# Substitutions in an antibody Fv designed against peptidyl-prolyl cis-trans isomerase C

The starting design was an antibody Fv that sat on peptidyl-prolyl cis-trans isomerase C mainly through its heavy chain. All structures and effects on binding described here were computed by a prediction model, not measured in a laboratory.

Target sequence: MSTIAASHILVEQKFEAEDLLKKLGEGESFADLAKKFSKCPSGQNGGQLGEFGKGQMVLPFEQAAFGLDVDQVSEPVQTQFGYHLILRTK

Starting design: VH: EVQLVQSGAEVKKPGSSVKVSCKASGGTFRRLTISWVRQAPGQGLEWMGGIYLIFGMANYAQKFQGRVTITADESTSTAYMELSSLRSEDTAVYYCAREFNGNDPGIASWGQGTLVTVSS VL: NFMLTQPHSVSESPGKTVTISCTRSSGSIGSNNVYWYQQRPGSAPTTVIYRNDKRLSGVPDRFSGSIDSSSNSASLTISGLKTEDEADYYCQSGDDSTYAAVFGGGTKLTVL

This is the structural model for those sequences.
Amino acid sequence: MSTIAASHILVEQKFEAEDLLKKLGEGESFADLAKKFSKCPSGQNGGQLGEFGKGQMVLPFEQAAFGLDVDQVSEPVQTQFGYHLILRTK
Amino acid sequence: EVQLVQSGAEVKKPGSSVKVSCKASGGTFRRLTISWVRQAPGQGLEWMGGIYLIFGMANYAQKFQGRVTITADESTSTAYMELSSLRSEDTAVYYCAREFNGNDPGIASWGQGTLVTVSS
Amino acid sequence: NFMLTQPHSVSESPGKTVTISCTRSSGSIGSNNVYWYQQRPGSAPTTVIYRNDKRLSGVPDRFSGSIDSSSNSASLTISGLKTEDEADYYCQSGDDSTYAAVFGGGTKLTVL
Repeated sequence: MSTIAASHILVEQKFEAEDLLKKLGEGESFADLAKKFSKCPSGQNGGQLGEFGKGQMVLPFEQAAFGLDVDQVSEPVQTQFGYHLILRTK
Repeated sequence: EVQLVQSGAEVKKPGSSVKVSCKASGGTFRRLTISWVRQAPGQGLEWMGGIYLIFGMANYAQKFQGRVTITADESTSTAYMELSSLRSEDTAVYYCAREFNGNDPGIASWGQGTLVTVSS
Repeated sequence: NFMLTQPHSVSESPGKTVTISCTRSSGSIGSNNVYWYQQRPGSAPTTVIYRNDKRLSGVPDRFSGSIDSSSNSASLTISGLKTEDEADYYCQSGDDSTYAAVFGGGTKLTVL
């Protein structure tokens, strides 16, 4: 049984994702940063993507997301859409 | 099993645009990846792009970047492909396709095809 | 960026075996899964082989797929050829660098 839930923030450049990681480390809310900075429509909902299983996401995103512990945030993950920060929530 | 049903054939003039629809049934639409492939008469298959519905974001073949727009409407479970600035060489059958997985470009099922004829 | 090259046409007699090649121009054929589609005249394509060597449900056992890393190619093999196998066949793989699907040029199979 292999579904997880995650949120993400999508930005254009790697340095933008690194800046957001720094803000997260300083205690800023992942959901608030998604609303302010994410290029993905999900940003309006705090970056929430809901539950998904393997085979439902682009491969780099999937590999990173399934490698996270719950409440862990990923390093910047590149896809064809830009750079993602991924927060596993389930 | 996902089934894909496309809109009917269209005849278009050069310089205009066409928008082909692809209604999906038999699955959870939000989790699908829908791609578009065209085939000119007597020619091979050519990938145009696709949409990852869980992100609501599309990826396009470089050849079509700037002329093609792929969108979807979750409320009607329908994906769309719009091709602008039509030329006679755009005459083709346009297929929508559902990929096996969102991370695997292989196609599990195909729509029936939509003939778009561009003539003056 | 890479291309998949197939022979333009192949022919063989009923009951015999044919192999259709699909050669990758750059990078390893093994880096991404290869898919095979059959298209009969006037019809949409249908998937026959997925993930290199697996048959889609309903595809006869006489269809098989394989990968040969030494020639950097994939192959579709059809044994016991029947007249209904006469069709165009396309291979397809993915390009990790562009995130694009890449089709071969297609092979017309004639069953004489």

Residues are numbered sequentially along each chain, not by an antibody scheme. In CDR-H2, heavy F55 occupied a largely hydrophobic pocket, flanked by heavy Y52, I54 and M57. In CDR-H1, heavy R30 hydrogen-bonded to the backbone of target L49. In CDR-H3, heavy G102 paired its backbone with that of target G55, and heavy N103 hydrogen-bonded to target E62. Heavy N59 and light Y99 rested against target Q80.

(1) R to P at heavy position 31 replaced an arginine that lay against target Q56. Built from the starting design, the variant was predicted to be neither stronger nor weaker as a binder. Proline kept that contact, suggesting that it required no positive charge. The starting design remained the running best.

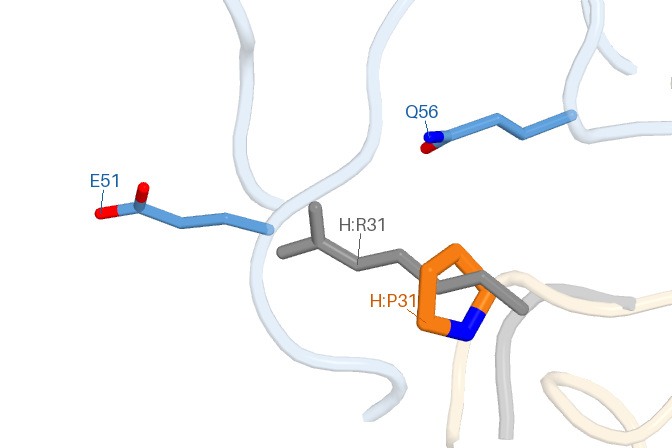
R to P at heavy position 31 near target E51 and Q56, with the old side chain gray, the new one orange and target residues blue. Only one of the repeated predictions is pictured each time, with dashes for its possible hydrogen bonds; the text follows the consensus of the predictions, so the two can differ.

(2) F to N at heavy position 55 replaced the ring enclosed by target H8, L49, M57, F61, F81 and H84. On its own, the substitution appeared to disfavor modelled binding severely. The variant could not be placed reliably on the target, probably because a small polar amide cannot fill a pocket lined with aromatic and aliphatic groups.

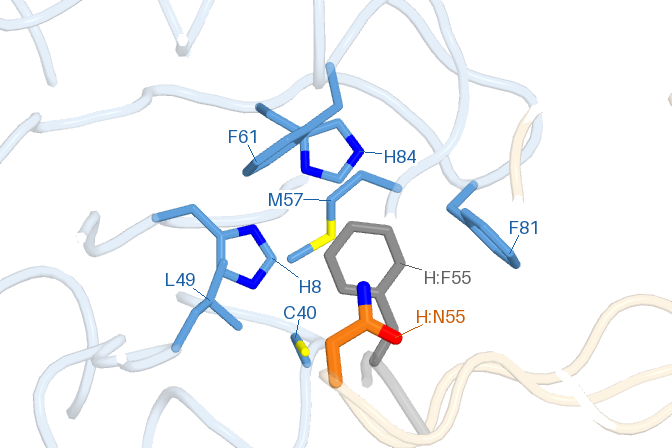
F to N at heavy position 55, with target H8, L49, M57, F61, F81 and H84.

(3) R to K at heavy position 31 was combined with Y to L at light position 99, whose original residues touched target Q56 and Q80, respectively. In the prediction, the variant seemed to bind about as strongly as the running best. Both contacts persisted, the leucine also reached target V58, and heavy R30 gained a hydrogen bond to the backbone of target E51, all without evident net benefit.

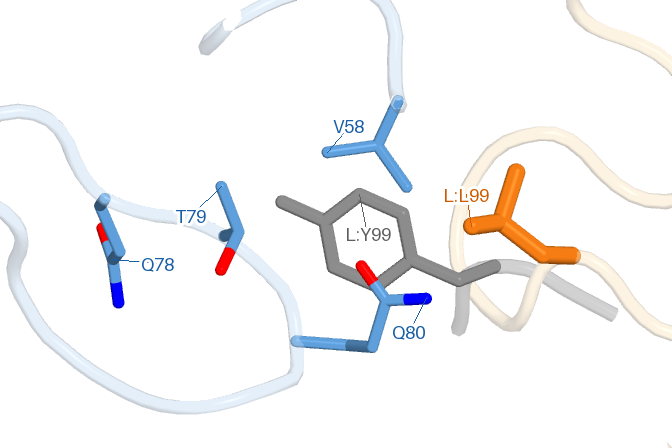
Y to L at light position 99, with target V58, Q78, T79 and Q80.

(4) M to F at heavy position 57 replaced a side chain fitted against target L10, C40 and F81. Predicted binding was greatly weakened relative to the running best. No dependable pose emerged. A rigid ring may not fit where a flexible methionine could follow the surface.

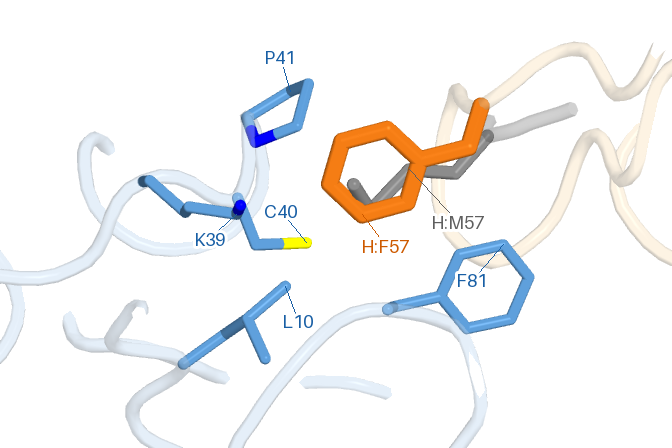
M to F at heavy position 57, with target L10, K39, C40, P41 and F81.

(5) R to L at heavy position 31 again replaced the arginine beside target Q56. Built from the running best, this variant was the stronger predicted binder and was carried forward. Leucine kept the contact, while heavy R30 gained a hydrogen bond to the target E51 backbone, heavy Y52 reached target Q80 and heavy N101 reached target Q56. A compact nonpolar side chain may have helped the surrounding loops settle, although the same hydrogen bond had brought no gain in variant 3.

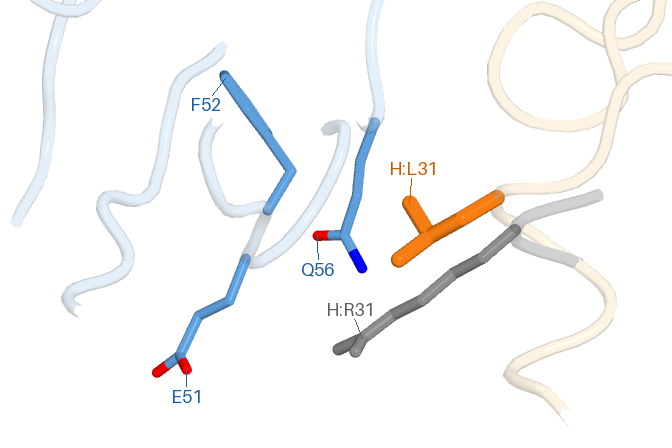
R to L at heavy position 31, with target E51, F52 and Q56.

(6) F to T at heavy position 55 removed the ring from the pocket around target M57, F61 and F81. Taken alone, the substitution appeared strongly unfavorable for computed binding. As with asparagine, the complex had no reliable arrangement, and threonine was probably too short and polar for the cavity.

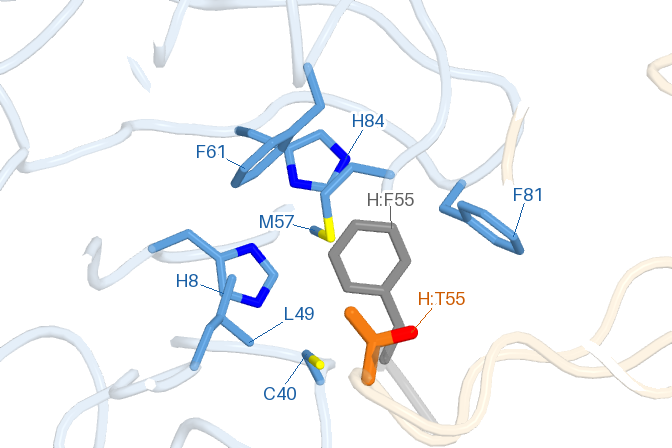
F to T at heavy position 55, with target H8, L49, M57, F61, F81 and H84.

(7) Y to N at heavy position 52 replaced a tyrosine that lay across target V58, Q80 and F81 and hydrogen-bonded to that glutamine. The variant was expected to bind far less strongly than the running best. Asparagine made no lasting contact, and heavy N101 lost target Q56. The shorter side chain apparently could not span the gap that the ring had filled.

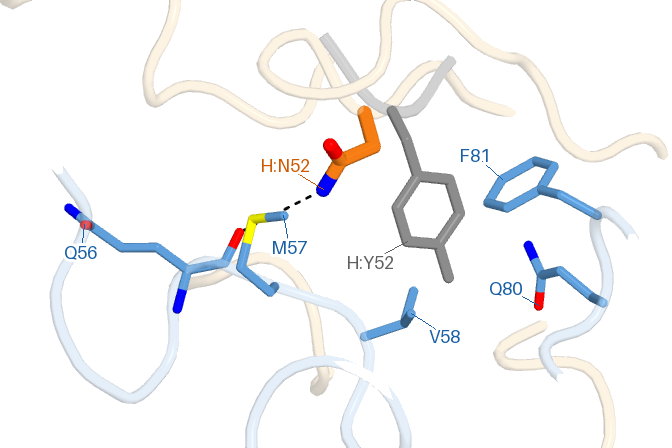
Y to N at heavy position 52, with target Q56, M57, V58, Q80 and F81.

(8) F to Y at heavy position 55 added a hydroxyl to the ring held among target H8, L49, M57, F61, F81 and H84. Modelled binding was weakened relative to the running best. Tyrosine gained target V58 but lost target L49 and H84, while heavy Y52, heavy N101 and light Y99 also lost contacts. The ring probably shifted to accommodate its polar tip.

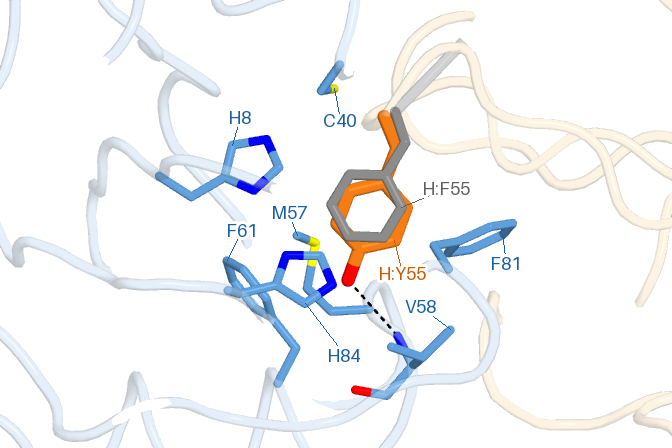
F to Y at heavy position 55, with target H8, M57, V58, F61, F81 and H84.

(9) G to F at heavy position 56 placed a ring where glycine only grazed target P41. The variant was computed to be neither a stronger nor a weaker binder than the running best. Phenylalanine likewise only brushed that proline, and heavy Y52 and N101 lost target Q80 and Q56, respectively. The added bulk seemingly found little surface to cover.

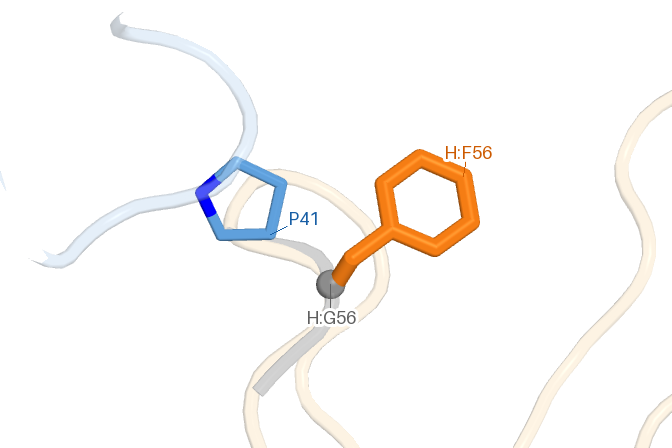
G to F at heavy position 56, with target P41.

(10) Y to G at heavy position 52 was paired with T to H at light position 98. The tyrosine had touched target V58, Q80 and F81, whereas the threonine had no regular partner on the target. Together, the substitutions appeared to disfavor predicted binding severely, and no trustworthy pose was obtained. Given variant 7, loss of the ring was the likelier cause, but the light substitution was not tested alone.

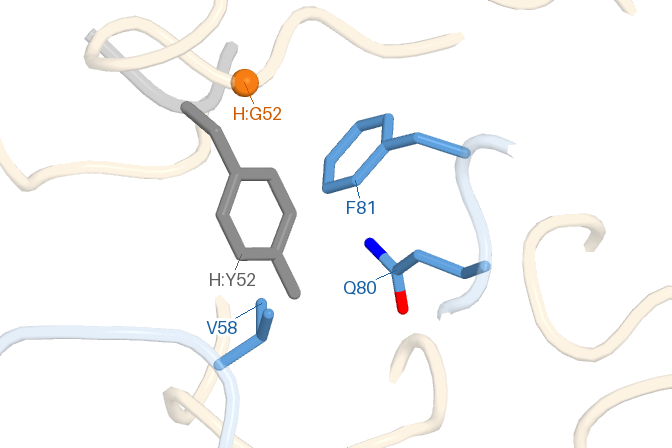
Y to G at heavy position 52, with target V58, Q80 and F81.

(11) I to Y at heavy position 54 replaced a side chain nestled against target L49 and M57. As modelled, the variant seemed to bind less strongly than the running best. Tyrosine kept target M57 and hydrogen-bonded to the target V58 backbone, but it left target L49, and light Y99 lost target T79. The new bond apparently did not compensate for the lost nonpolar fit.

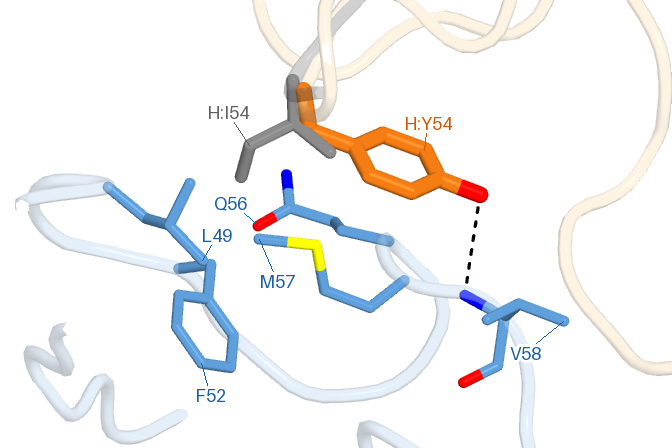
I to Y at heavy position 54, with target L49, F52, Q56, M57 and V58.

(12) N to Y at heavy position 103 replaced an asparagine that, in this running best, touched target P60. Predicted binding was essentially unchanged. Tyrosine lay against target V58 and L59, while heavy N101 lost target Q56 and light Y99 lost target T79, so gains and losses may have cancelled.

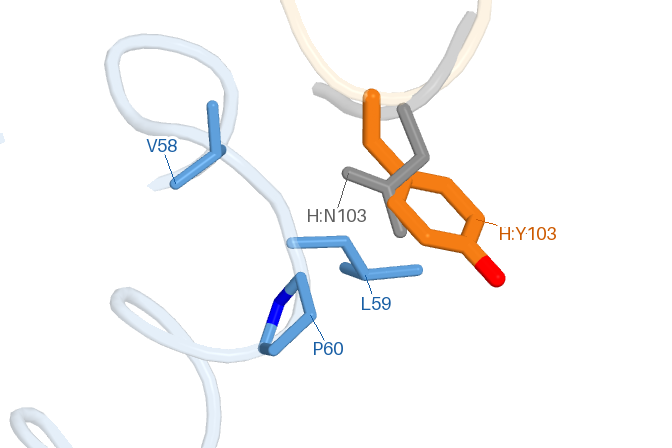
N to Y at heavy position 103, with target V58, L59 and P60.

(13) L to V at heavy position 31 shortened the side chain next to target Q56. Built from the running best, the variant was neither stronger nor weaker in predicted binding, and leucine was retained. Valine made the same contact, suggesting that either branched nonpolar residue suited the site.

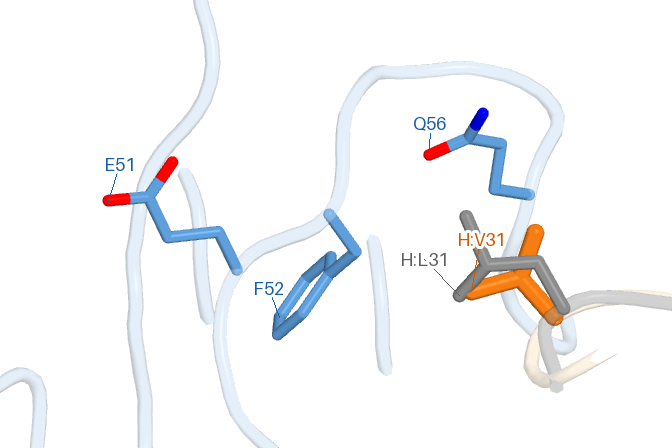
L to V at heavy position 31, with target E51, F52 and Q56.

(14) E to L at heavy position 99 replaced a CDR-H3 glutamate that had no consistent contact with the target. On its own, the substitution appeared to favor computed binding, and it joined heavy L31 in the running best. Leucine did not engage the target either, and heavy Y52 and N101 no longer rested on target Q80 and Q56, respectively. The contacts did not explain the gain, though removing a charge at the loop's base may have steadied it.

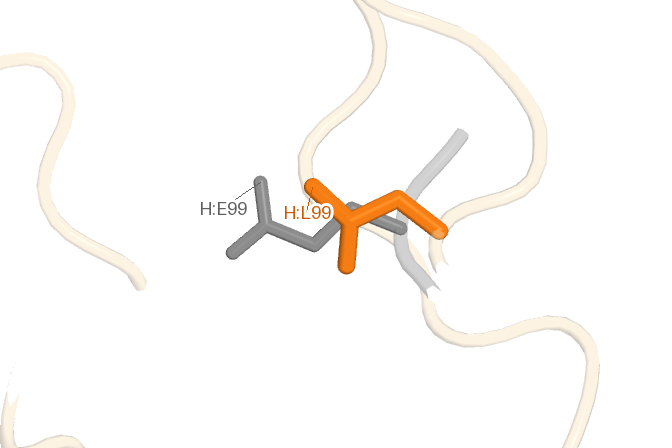
E to L at heavy position 99, with no target residue near enough to be drawn.

(15) M to I at heavy position 57 replaced a methionine that now touched target L10, C40, P41 and F81. The variant was predicted to bind less strongly than the running best. Isoleucine kept only target C40 and F81, and heavy I54 lost target F52, although heavy R30 gained target G50. Together with variant 4, this suggested a preference for a long, unbranched side chain.

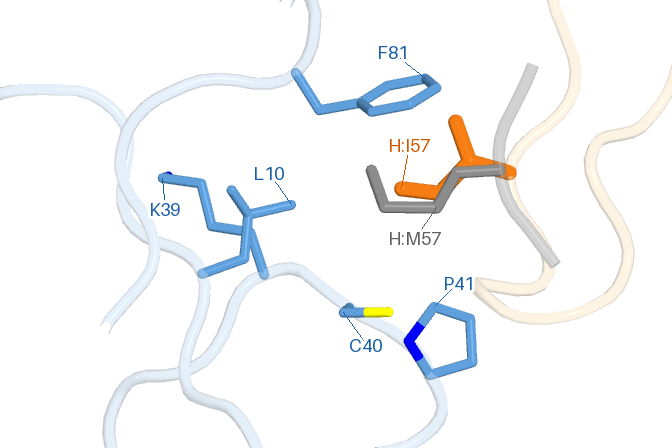
M to I at heavy position 57, with target L10, K39, C40, P41 and F81.

(16) N to Y at heavy position 103 was repeated in the newer running best, where asparagine touched target G55, V58 and L59 and hydrogen-bonded to target E62. Computed binding was about unchanged. Tyrosine kept the packing but not the hydrogen bond, for which its larger surface may have compensated.

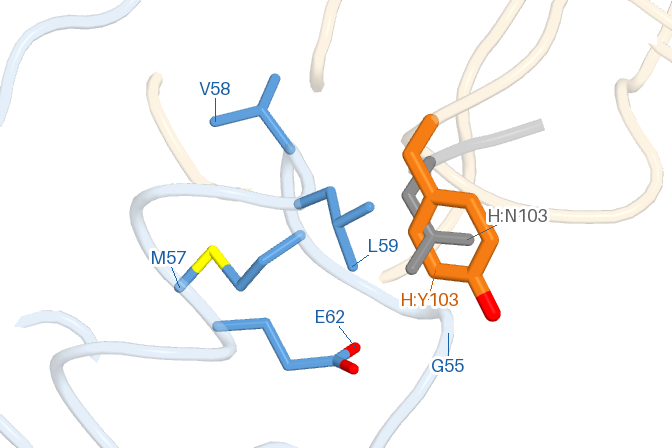
N to Y at heavy position 103, with target G55, M57, V58, L59 and E62.

(17) T to V at heavy position 33 was combined with N to G at heavy position 101. The threonine had no persistent target contact, and the asparagine lay against target G55. Built from the running best, the variant was the stronger predicted binder, and both substitutions were kept. Valine stayed clear of the target and glycine only skimmed target G55, so the contacts offered no explanation. An effect on loop shape was possible, but neither substitution could be credited alone.

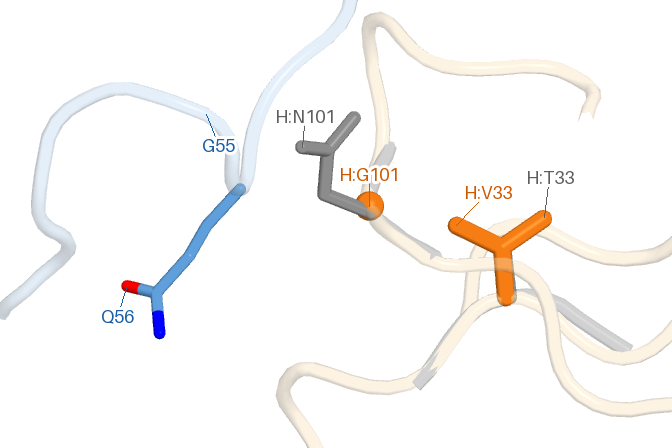
N to G at heavy position 101 and T to V at heavy position 33, with target G55 and Q56.

Variant 17 was the best overall and was predicted to bind far better than the starting design, with a confidently modelled interface. It carried R to L at position 31, T to V at position 33, E to L at position 99 and N to G at position 101, all in the heavy chain.

Final design: VH: EVQLVQSGAEVKKPGSSVKVSCKASGGTFRLLVISWVRQAPGQGLEWMGGIYLIFGMANYAQKFQGRVTITADESTSTAYMELSSLRSEDTAVYYCARLFGGNDPGIASWGQGTLVTVSS VL: NFMLTQPHSVSESPGKTVTISCTRSSGSIGSNNVYWYQQRPGSAPTTVIYRNDKRLSGVPDRFSGSIDSSSNSASLTISGLKTEDEADYYCQSGDDSTYAAVFGGGTKLTVL

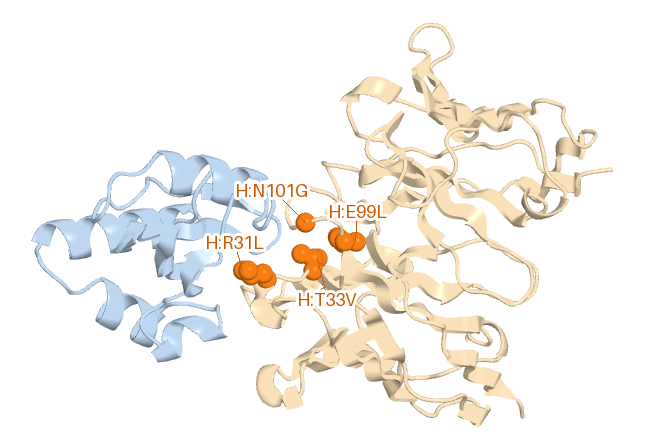
The final complex, with the target pale blue, the binder pale orange and the side chains that differ from the start as orange spheres.

Against this target, the predictions favored an interface carried by CDR-H2. They preferred phenylalanine at heavy 55 in the hydrophobic pocket, tyrosine at heavy 52 over target V58 and F81, aliphatic isoleucine at heavy 54 beside target L49 and M57, and flexible methionine at heavy 57 along target L10, C40 and P41. Hydrogen bonds from heavy R30, G102 and N103 surrounded this core, although heavy 103 also tolerated tyrosine. Predicted gains came from outside the core, with a branched nonpolar residue at heavy 31, leucine at heavy 99, and heavy V33 and G101 together. The substitutions to avoid, as modelled, were small polar residues at heavy 52 or 55, tyrosine at heavy 54 or 55, and an aromatic or β-branched side chain at heavy 57.